The target is a tRNA-specific adenosine deaminase from Planctomycetaceae, possibly only one domain of it: MIAHDNRHDAFMREAIGAAGHNPLQPFGSVIVDRRLESVVATGANRAYENPIWHGEIVALNTWASLESRPDAEHLSLFTTAEPCPMCQAAILWAGISEVVFGTSVETLAGLGWKQFNVKSEDICQLAPFAECQITGGVLEAECDELFQAAARHRDPNQPQ
The binder is a nanobody of 122 residues, and its starting sequence was: QVQLQESGGGLVQAGGSLRLSCAASGTLLSSDLMGWYRQAPGKERELVAGINSDGRAVYADSVKGRFTISRDNAKNTVYLQMNSLKPEDTAVYYCAVLDLSGGSRSGLYVYWGQGTQVTVSS

Folding the sequences together gives this model.
């Protein structure tokens, strides 16, 4: 298990930056090579183009297209919200060994976002072929604000 | 069903201005957002600006301060005032209506216009 630290915060800020490309659906993700301490792929939700292009899927596709693709076992995926079952399964199939998220699925549901009522950790526990560490709550307040702001556009009569 | 009619595209010199408009007809919910996306040749379609029915707007960083989105709810029409145009603003501009009532990371219903060409020459 990798504990919260300033490195996690720094890379979550990169994921938050990626989410800014689609503030209406602020699901942003980055893939980090732990050996290089650098972002190797970025993704933002592009569901307006393809309904399954969540931030994590876009980041994974970007990483998979690299000519000198880093080995997945040294990679971490940082994302502004807890991955849905589709995205968590994709991360596991890619062989990525660490996922770090901000906003939980419980918080998303409380803000009126539709998603599966399944934690990403539960999906990982069902995968005998993979080991994947899950850490949530990183820059949680900042990530929560992204989803609160986006929800306000969904219902213009909602009180603040 | 929502139908979208765009107008106002064209050729303009760098530094110039254009105003795009888009009228929506059909059933439009109060939660629907109207906006503009653009797609340059060989690039992915990207958000330019959006505005909800109470006038709350969002902008891409590349256009902030130069572009202004506004909405006439009585006419279900959205406008994009584009000032200080640059050659990199050259793209097909698409009007869009987005049904965000579901708050979904996947289930976004988007109605697209036909697109209008904006060309900014140096």
């Amino acid at each position: 298990m990798i504990a919260h630290d300033n490195r996690h915060d720094a890379f979550m800020r990169e994921a938050i930056g990626a989410a800014g490309h689609n503030p209406l659906q602020p699901f942003g993700s980055v893939i980090v090579d732990r050996r290089l301490e650098s972002v190797v792929a970025t993704g933002a939700n592009r569901a307006y183009e393809n309904p399954i292009w969540h931030g994590e899927i876009v980041a994974l596709n970007t990483w998979a297209s690299l000519e000198s693709r880093p080995d997945a076992e040294h990679l971490s995926l940082f994302t502004t919200a807890e991955p849905c079952p589709m995205c968590q399964a994709a991360i596991l199939w890619a062989g990525i060994s660490e996922v770090v998220f901000g906003t939980s699925v419980e918080t998303l549901a409380g803000l009126g976002w539709k998603q599966f009522n399944v934690k990403s950790e539960d999906i990982c526990q069902l995968a005998p072929f993979a080991e994947c560490q899950i850490t949530g709550g990183v820059l949680e307040a900042e990530c929560d604000e992204l989803f609160q702001a986006a929800a306000r556009h969904r219902d213009p009569n909602q009180p603040q | 069903q929502v139908q979208l009619q765009e107008s106002g595209g064209g050729l303009v010199q760098a530094g110039g201005s254009l105003r795009l408009s888009c009228a929506a007809s059909g059933t439009l919910l109060s939660s629907d957002l109207m906006g503009w996306y653009r797609q340059a040749p060989g690039k992915e379609r990207e958000l330019v600006a959006g505005i909800n029915s109470d006038g709350r707007a969002v902008y891409a960083d590349s256009v902030k301060g130069r572009f202004t989105i506004s909405r006439d709810n009585a006419k279900n029409t959205v406008y994009l005032q584009m000032n200080s145009l640059k050659p990199e603003d050259t793209a097909v501009y698409y009007c869009a209506v987005l049904d965000l009532s579901g708050g979904s990371r996947s289930g976004l219903y988007v109605y697209w216009g036909q697109g209008t060409q904006v060309t900014v020459s140096s």

Enzymes of this family convert adenosine to inosine in tRNA. Both chains are numbered sequentially as shown, so nanobody positions do not follow an antibody scheme. The binding effects described here were computed by scoring modelled complexes; none was measured.

The site on the target combined loop segments around L24, Y48, H54, E82 and K114 with helical residues such as G20 and H153. In the starting model, the binder's CDR3 did much of the work. Its L100 lay against target L24 and R154, while R105 packed on F27 and H54 and its side chain hydrogen-bonded to the backbone of E82. S106 hydrogen-bonded through its side chain to H54 and to the backbone of P51, and L108 covered Y48. In CDR1, L33 touched L24. In CDR2, R56 bonded to the backbone of R152 and V58 packed on P23 and H153. Framework residue E44 formed a salt bridge with R46. This starting nanobody was the first working design.

The opening round tested N52I, in CDR2. On this binder, the mutation was predicted to make binding far looser, and the working design stayed as it was. N52 had sat at the edge of target residues R152, H153 and P156, making only slight contact. The isoleucine variant gave no reliably modelled complex, so its new contacts are unknown. A likely factor is that isoleucine put a greasy side chain, unable to hydrogen-bond, into a largely polar neighborhood.

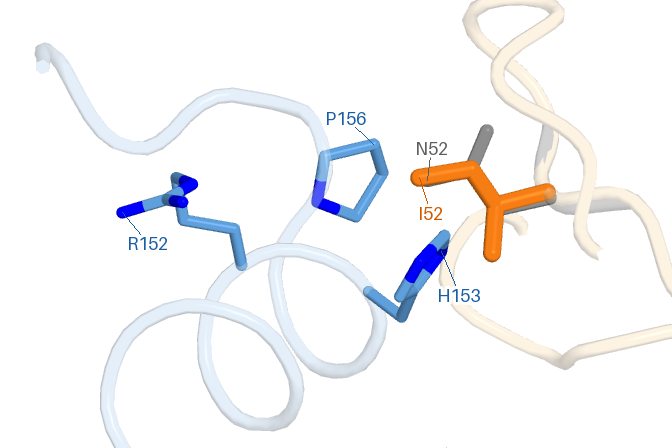
Mutation N52I near target residues R152, H153 and P156, with the old side chain in gray, the new one in orange and the target's residues in blue; the variant is laid onto the earlier design's pose. Dashes in these pictures mark polar contacts in a single prediction; the description keeps to bonds found in a majority of the models.

The next round paired S31I in CDR1 with S106D in CDR3. Binding to the target was predicted to be strongly diminished by the pair, and neither mutation was kept. S31 had only grazed target R154, whereas S106 had bonded to H54 and to the backbone of P51. No dependable pose was obtained for the double variant. The larger, charged aspartate may have fitted poorly where a small serine had been, but the pair cannot show which mutation did the harm.

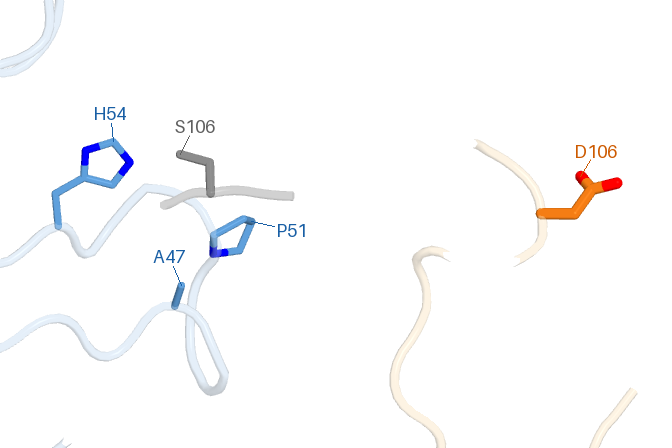
Mutation S106D near target residues A47, P51 and H54, with the variant laid onto the earlier design's pose.

L33W changed a CDR1 residue that had packed on target L24. The variant was predicted to bind the target far worse, so L33 remained. The model did not settle on a trustworthy placement for the tryptophan version. Since leucine and tryptophan are both hydrophobic, the likelier problem was size: the bulkier ring may not have been accommodated at this spot.

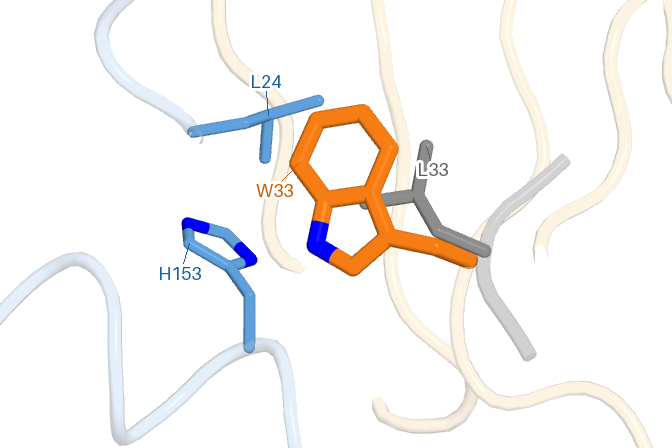
Mutation L33W near target residues L24 and H153, with the variant laid onto the earlier design's pose.

S30F in CDR1 and L100W in CDR3 were then tried together. Scored against the target, the double variant showed a predicted loss in affinity, and the working design was unchanged. S30 had made marginal contact with target P156, and L100 had packed on L24 and R154. The new complex could not be modelled with confidence. Two large aromatic side chains arriving together may have been hard to fit, though the round did not separate their effects.

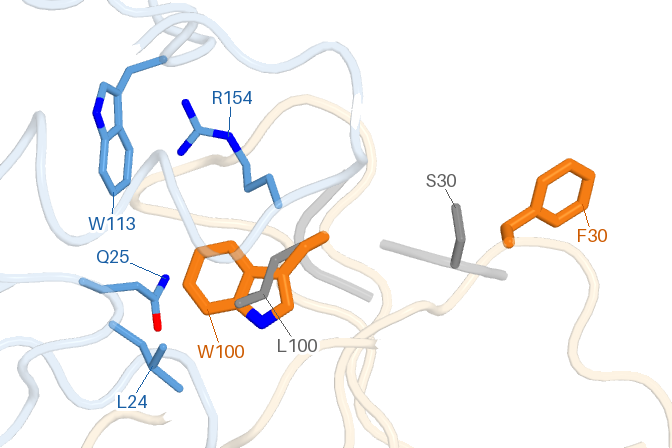
Mutations S30F and L100W near target residues L24, Q25, W113 and R154.

R105M replaced the CDR3 arginine that packed on target F27 and H54. The mutation likely made the binder much looser than the working design, by prediction, and it was dropped. Besides its packing, the arginine side chain had bonded to the backbone of E82, while the residue's own backbone bonded to N45. The methionine variant had no confidently predicted pose. Methionine is uncharged and cannot replace arginine's side-chain hydrogen bonds, which may be part of the cost.

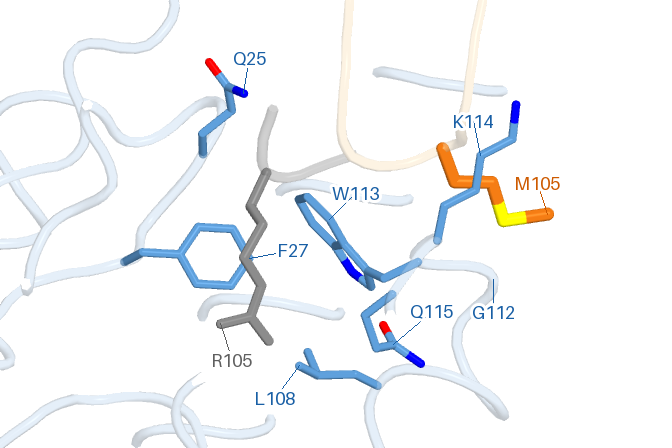
Mutation R105M near target residues Q25, F27, L108, G112, W113, K114 and Q115, with the variant laid onto the earlier design's pose.

The following round combined N52D in CDR2 with G107A and L108I in CDR3. For the complex with the target, this triple variant was predicted to be affinity-enhancing, and it became the working design. D52 now hydrogen-bonded to target H153, which N52 had only skirted. A107 made no lasting target contact, just like the glycine before it, and I108 still packed on Y48. Elsewhere, L33 gained packing on H153. The new polar contact with H153 is a plausible source of the gain, but the three mutations were not tested apart.

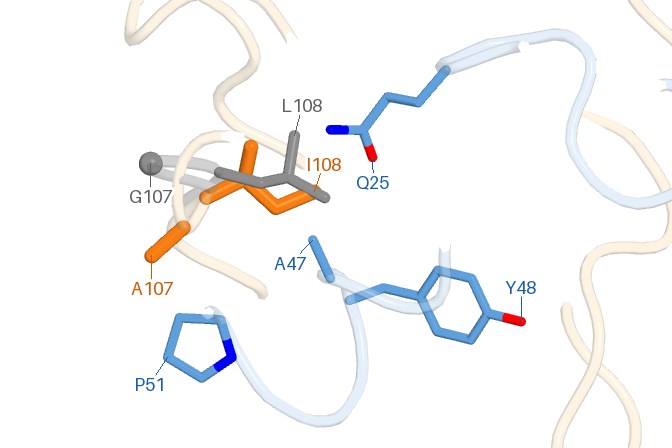
Mutations L108I and G107A near target residues Q25, A47, Y48 and P51.

G103W and I108T, both in CDR3, were introduced together on that design. On this binder, the pair was predicted to bind the target about as tightly as before, and it was not carried forward. W103 packed on target L24, Q25, W113 and R154, where glycine had made only light contact. T108 gave up the packing on Y48 and hydrogen-bonded to Q25. V58 also lost its packing on H153, and D61 its backbone bond to G20. The aromatic contacts gained may have been offset by these losses.

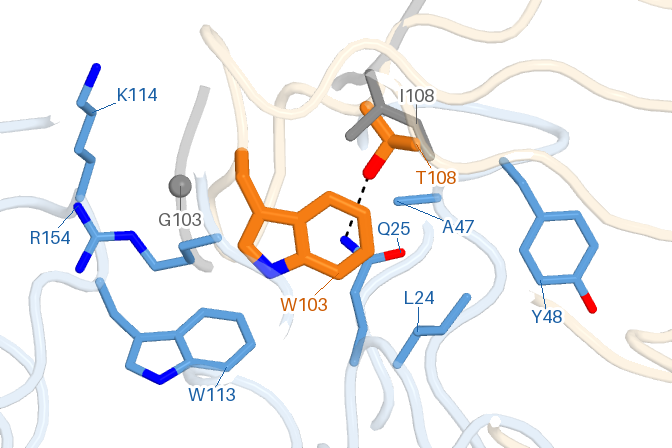
Mutations G103W and I108T near target residues L24, Q25, A47, Y48, W113, K114 and R154.

S31T was examined alone in CDR1. Binding was predicted to be essentially unaffected, and S31 was retained. The serine had held no steady target contact in the working design, whereas threonine packed on P156. At the same time, V58 no longer packed on H153 and the backbone of S104 lost its hydrogen bond to Q25. Threonine's extra methyl group probably explains the new contact, which seems to have been balanced by what went missing elsewhere.

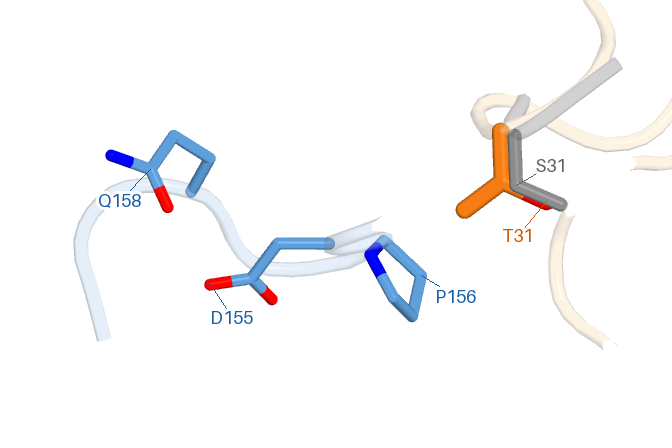
Mutation S31T near target residues D155, P156 and Q158.

S104N altered a CDR3 residue whose backbone bonded to target Q25 and whose side chain bonded to the backbone of K114. The variant was predicted to bind about as well as the working design, which was left unchanged. N104 instead made a backbone hydrogen bond to R154, and V58 lost its packing on H153. Serine and asparagine are both polar and uncharged, so an exchange of one set of polar contacts for another may have left little net effect.

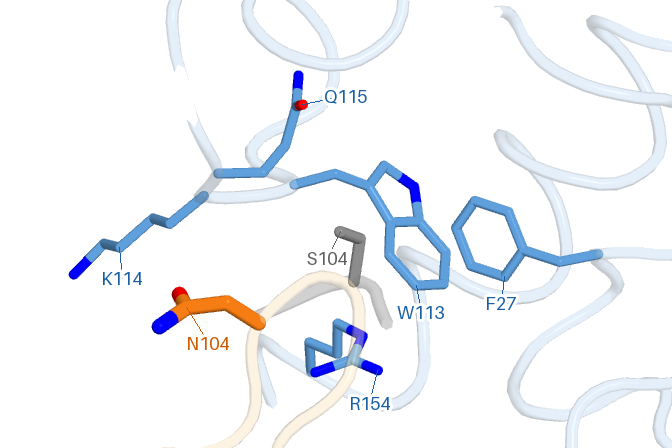
Mutation S104N near target residues F27, W113, K114, Q115 and R154.

A57T in CDR2 was paired with R105V in CDR3. Scored against the target, the pair gave a predicted loss in affinity and was set aside. Position 57 stayed at the margin of H153 with either residue. V105 kept the packing on F27 and H54, and its backbone bonded to Q25, but the side-chain bond to the backbone of E82 was gone. Valine cannot form that bond, a possible reason for the loss, although A57T may also have contributed.

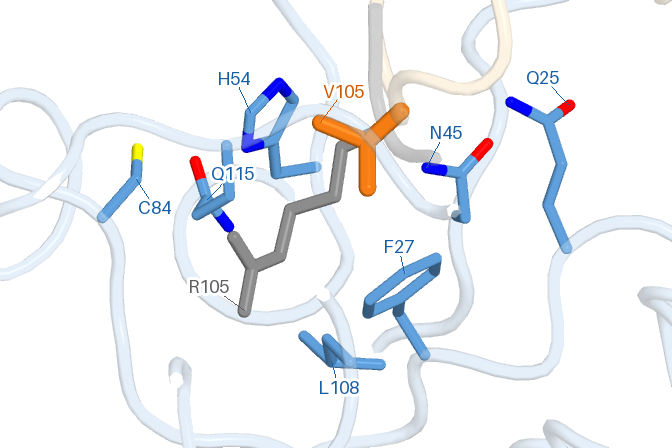
Mutation R105V near target residues Q25, F27, N45, H54, C84, L108 and Q115.

S31Q in CDR1 and R105V in CDR3 made up another double variant. It was likely a looser binder than the working design, according to the prediction, and was not adopted. Q31 packed on target P156, where serine had no stable contact. V105 again held F27 and H54 while lacking the arginine's bond to the backbone of E82. The extra CDR1 contact apparently did not compensate; the missing polar contact at 105 is a reasonable suspect, not a proven one.

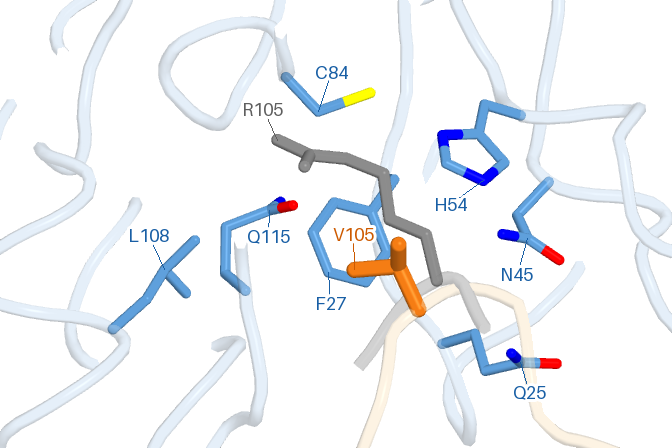
Mutation R105V, from the pair with S31Q, near target residues Q25, F27, N45, H54, C84, L108 and Q115.

A57P was tested by itself in CDR2. In complex with the target, the variant was predicted to be affinity-enhancing, and it joined the working design. The alanine had lain at the fringe of H153, and the proline did the same, with no other contact change noted. The contacts therefore do not explain the improvement. Proline does restrict backbone flexibility, so a steadier loop is possible, but nothing in the model demonstrates it.

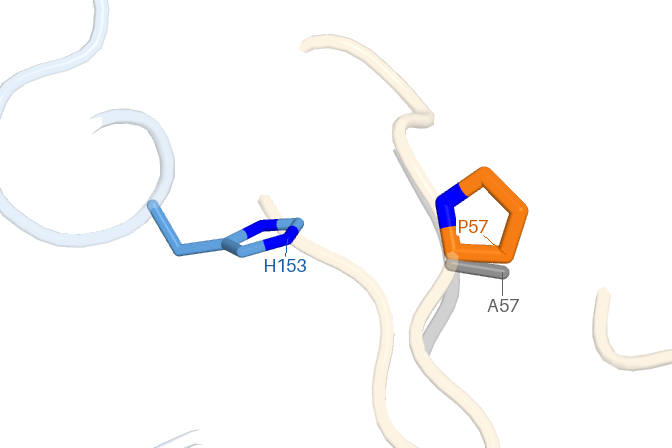
Mutation A57P near target residue H153.

D52T in CDR2, Y59F in CDR2 and L98F in CDR3 were combined next. On this binder, the trio was predicted to bind the target far more loosely, and the working design stood. D52 had been hydrogen-bonded to H153, while Y59 and L98 had only brushed P23 and L24, respectively. No pose could be trusted for the variant. Loss of the acidic group facing H153 may have mattered, but the other mutations cloud the result.

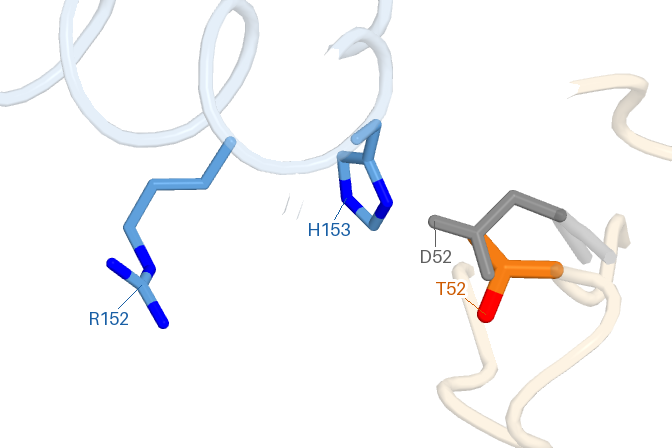
Mutation D52T near target residues R152 and H153.

S53E in CDR2, Y59F in CDR2 and L98K in CDR3 came as another trio. Binding was predicted to be greatly diminished, and none of the three was retained. S53, Y59 and L98 had each made only slight contact, with P156, P23 and L24 in turn. The complex again lacked a reliable model. Putting a charged lysine in place of leucine beside hydrophobic L24 was probably unfavorable, though the share of each mutation is unknown.

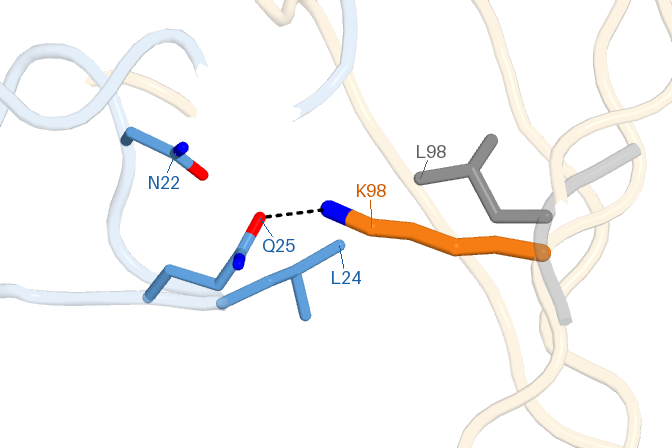
Mutation L98K near target residues N22, L24 and Q25.

G102E and G103L changed neighboring glycines in CDR3. The variant was predicted to bind the target better, and both mutations entered the working design. G102 had no steady target contact; E102 formed a salt bridge with K114. G103 had barely met R154; L103 packed on G112, W113, A151 and R154, and its backbone bonded to that of K114. R105 also gained contacts with H54 and C84. Opposite charges at E102 and K114, together with leucine's added hydrophobic surface, plausibly helped, but their contributions were not separated.

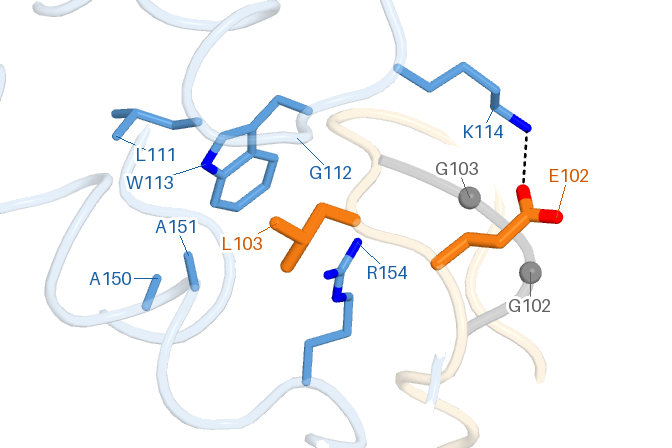
Mutations G103L and G102E near target residues L111, G112, W113, K114, A150, A151 and R154, with the old binder laid onto the new pose.

Y59Q in CDR2, R105A in CDR3 and V110P in CDR3 were then combined. Scored against the target, they produced no appreciable change in predicted affinity, and the working design was kept. Q59 still only grazed P23. A105 lost the arginine side chain's bonds to Q115 and to the backbone of E82, yet retained packing on F27 and H54 and a backbone bond to N45. P110 packed on Y48, and L100 gained packing on H153. Those additions may have offset the arginine's absence.

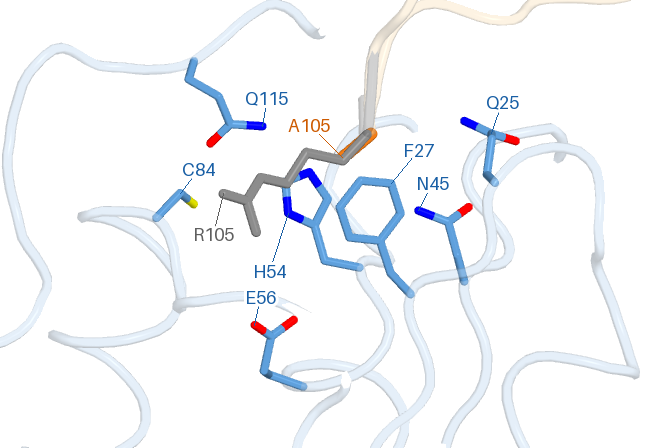
Mutation R105A near target residues Q25, F27, N45, H54, E56, C84 and Q115.

L100W was examined alone in CDR3, now alongside E102 and L103. The mutation likely made the binder tighter than the working design, by prediction, and it was carried forward. L100 had made only light contact with L24, H153 and R154; W100 packed firmly on all of them and on Q25. Tryptophan's larger aromatic surface probably accounts for the fuller contact. The earlier loss with S30F had a different background, so it cannot be assigned to either S30F or the setting.

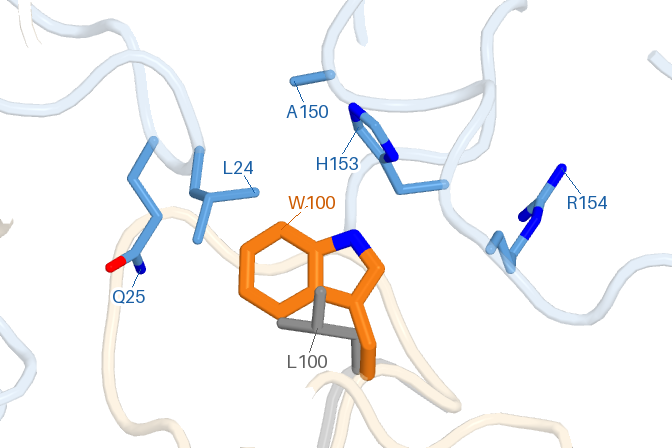
Mutation L100W near target residues L24, Q25, A150, H153 and R154.

With the rounds complete, this last working design was the best overall, carrying N52D, A57P, L100W, G102E, G103L, G107A and L108I. It was predicted to bind far more tightly than the starting nanobody, through a confidently modelled interface. Its sequence was: QVQLQESGGGLVQAGGSLRLSCAASGTLLSSDLMGWYRQAPGKERELVAGIDSDGRPVYADSVKGRFTISRDNAKNTVYLQMNSLKPEDTAVYYCAVLDWSELSRSAIYVYWGQGTQVTVSS

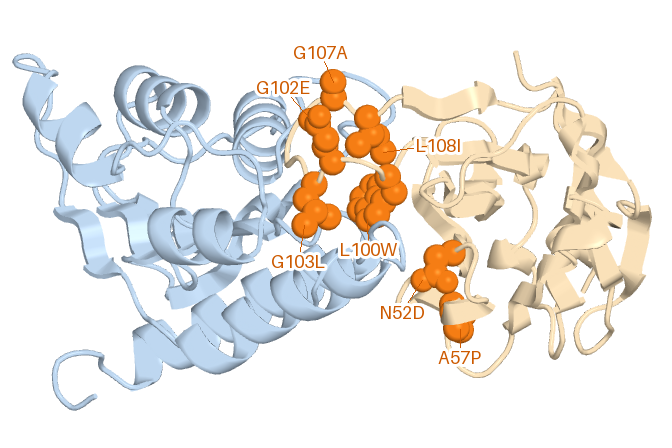
The whole final complex, with the target in pale blue, the binder in pale orange and the side chains that differ from the start shown as orange spheres.

Taken together, the predictions favor a binder that matches the mixed character of this site. Around target L24, H153 and R154, they favor a broad aromatic side chain at binder position 100, at least once E102 and L103 are present. Position 33 seems to need leucine rather than tryptophan, so added bulk is not welcome everywhere. Beside K114, an acid at 102 and a hydrophobic residue at 103 were favored as a pair; tryptophan at 103, tested with I108T, brought no net gain.

Near H153, aspartate at 52 suits the site best on present evidence. Isoleucine there was clearly disfavored, while threonine failed only in company. Proline at 57 was favored on its own, for reasons the contacts leave open. Arginine at 105 offers both packing on F27 and H54 and polar contacts around E82 and Q115. Methionine was strongly disfavored and valine appeared only in weaker pairs, but alanine held even in a combination, so arginine is a sound choice rather than a proven requirement.

Serine at 106 bonds to H54 and P51 and is best left alone, although aspartate was tested only with S31I. Position 108 should keep covering Y48, with isoleucine a reasonable choice. Position 104 tolerated asparagine, and position 31 tolerated threonine, without benefit. The predictions advise against greasy residues at 52 and oversized ones at 33, and they urge caution with changes at 98, where both variants sat in failing combinations. All of this remains a set of computed preferences, awaiting a binding experiment.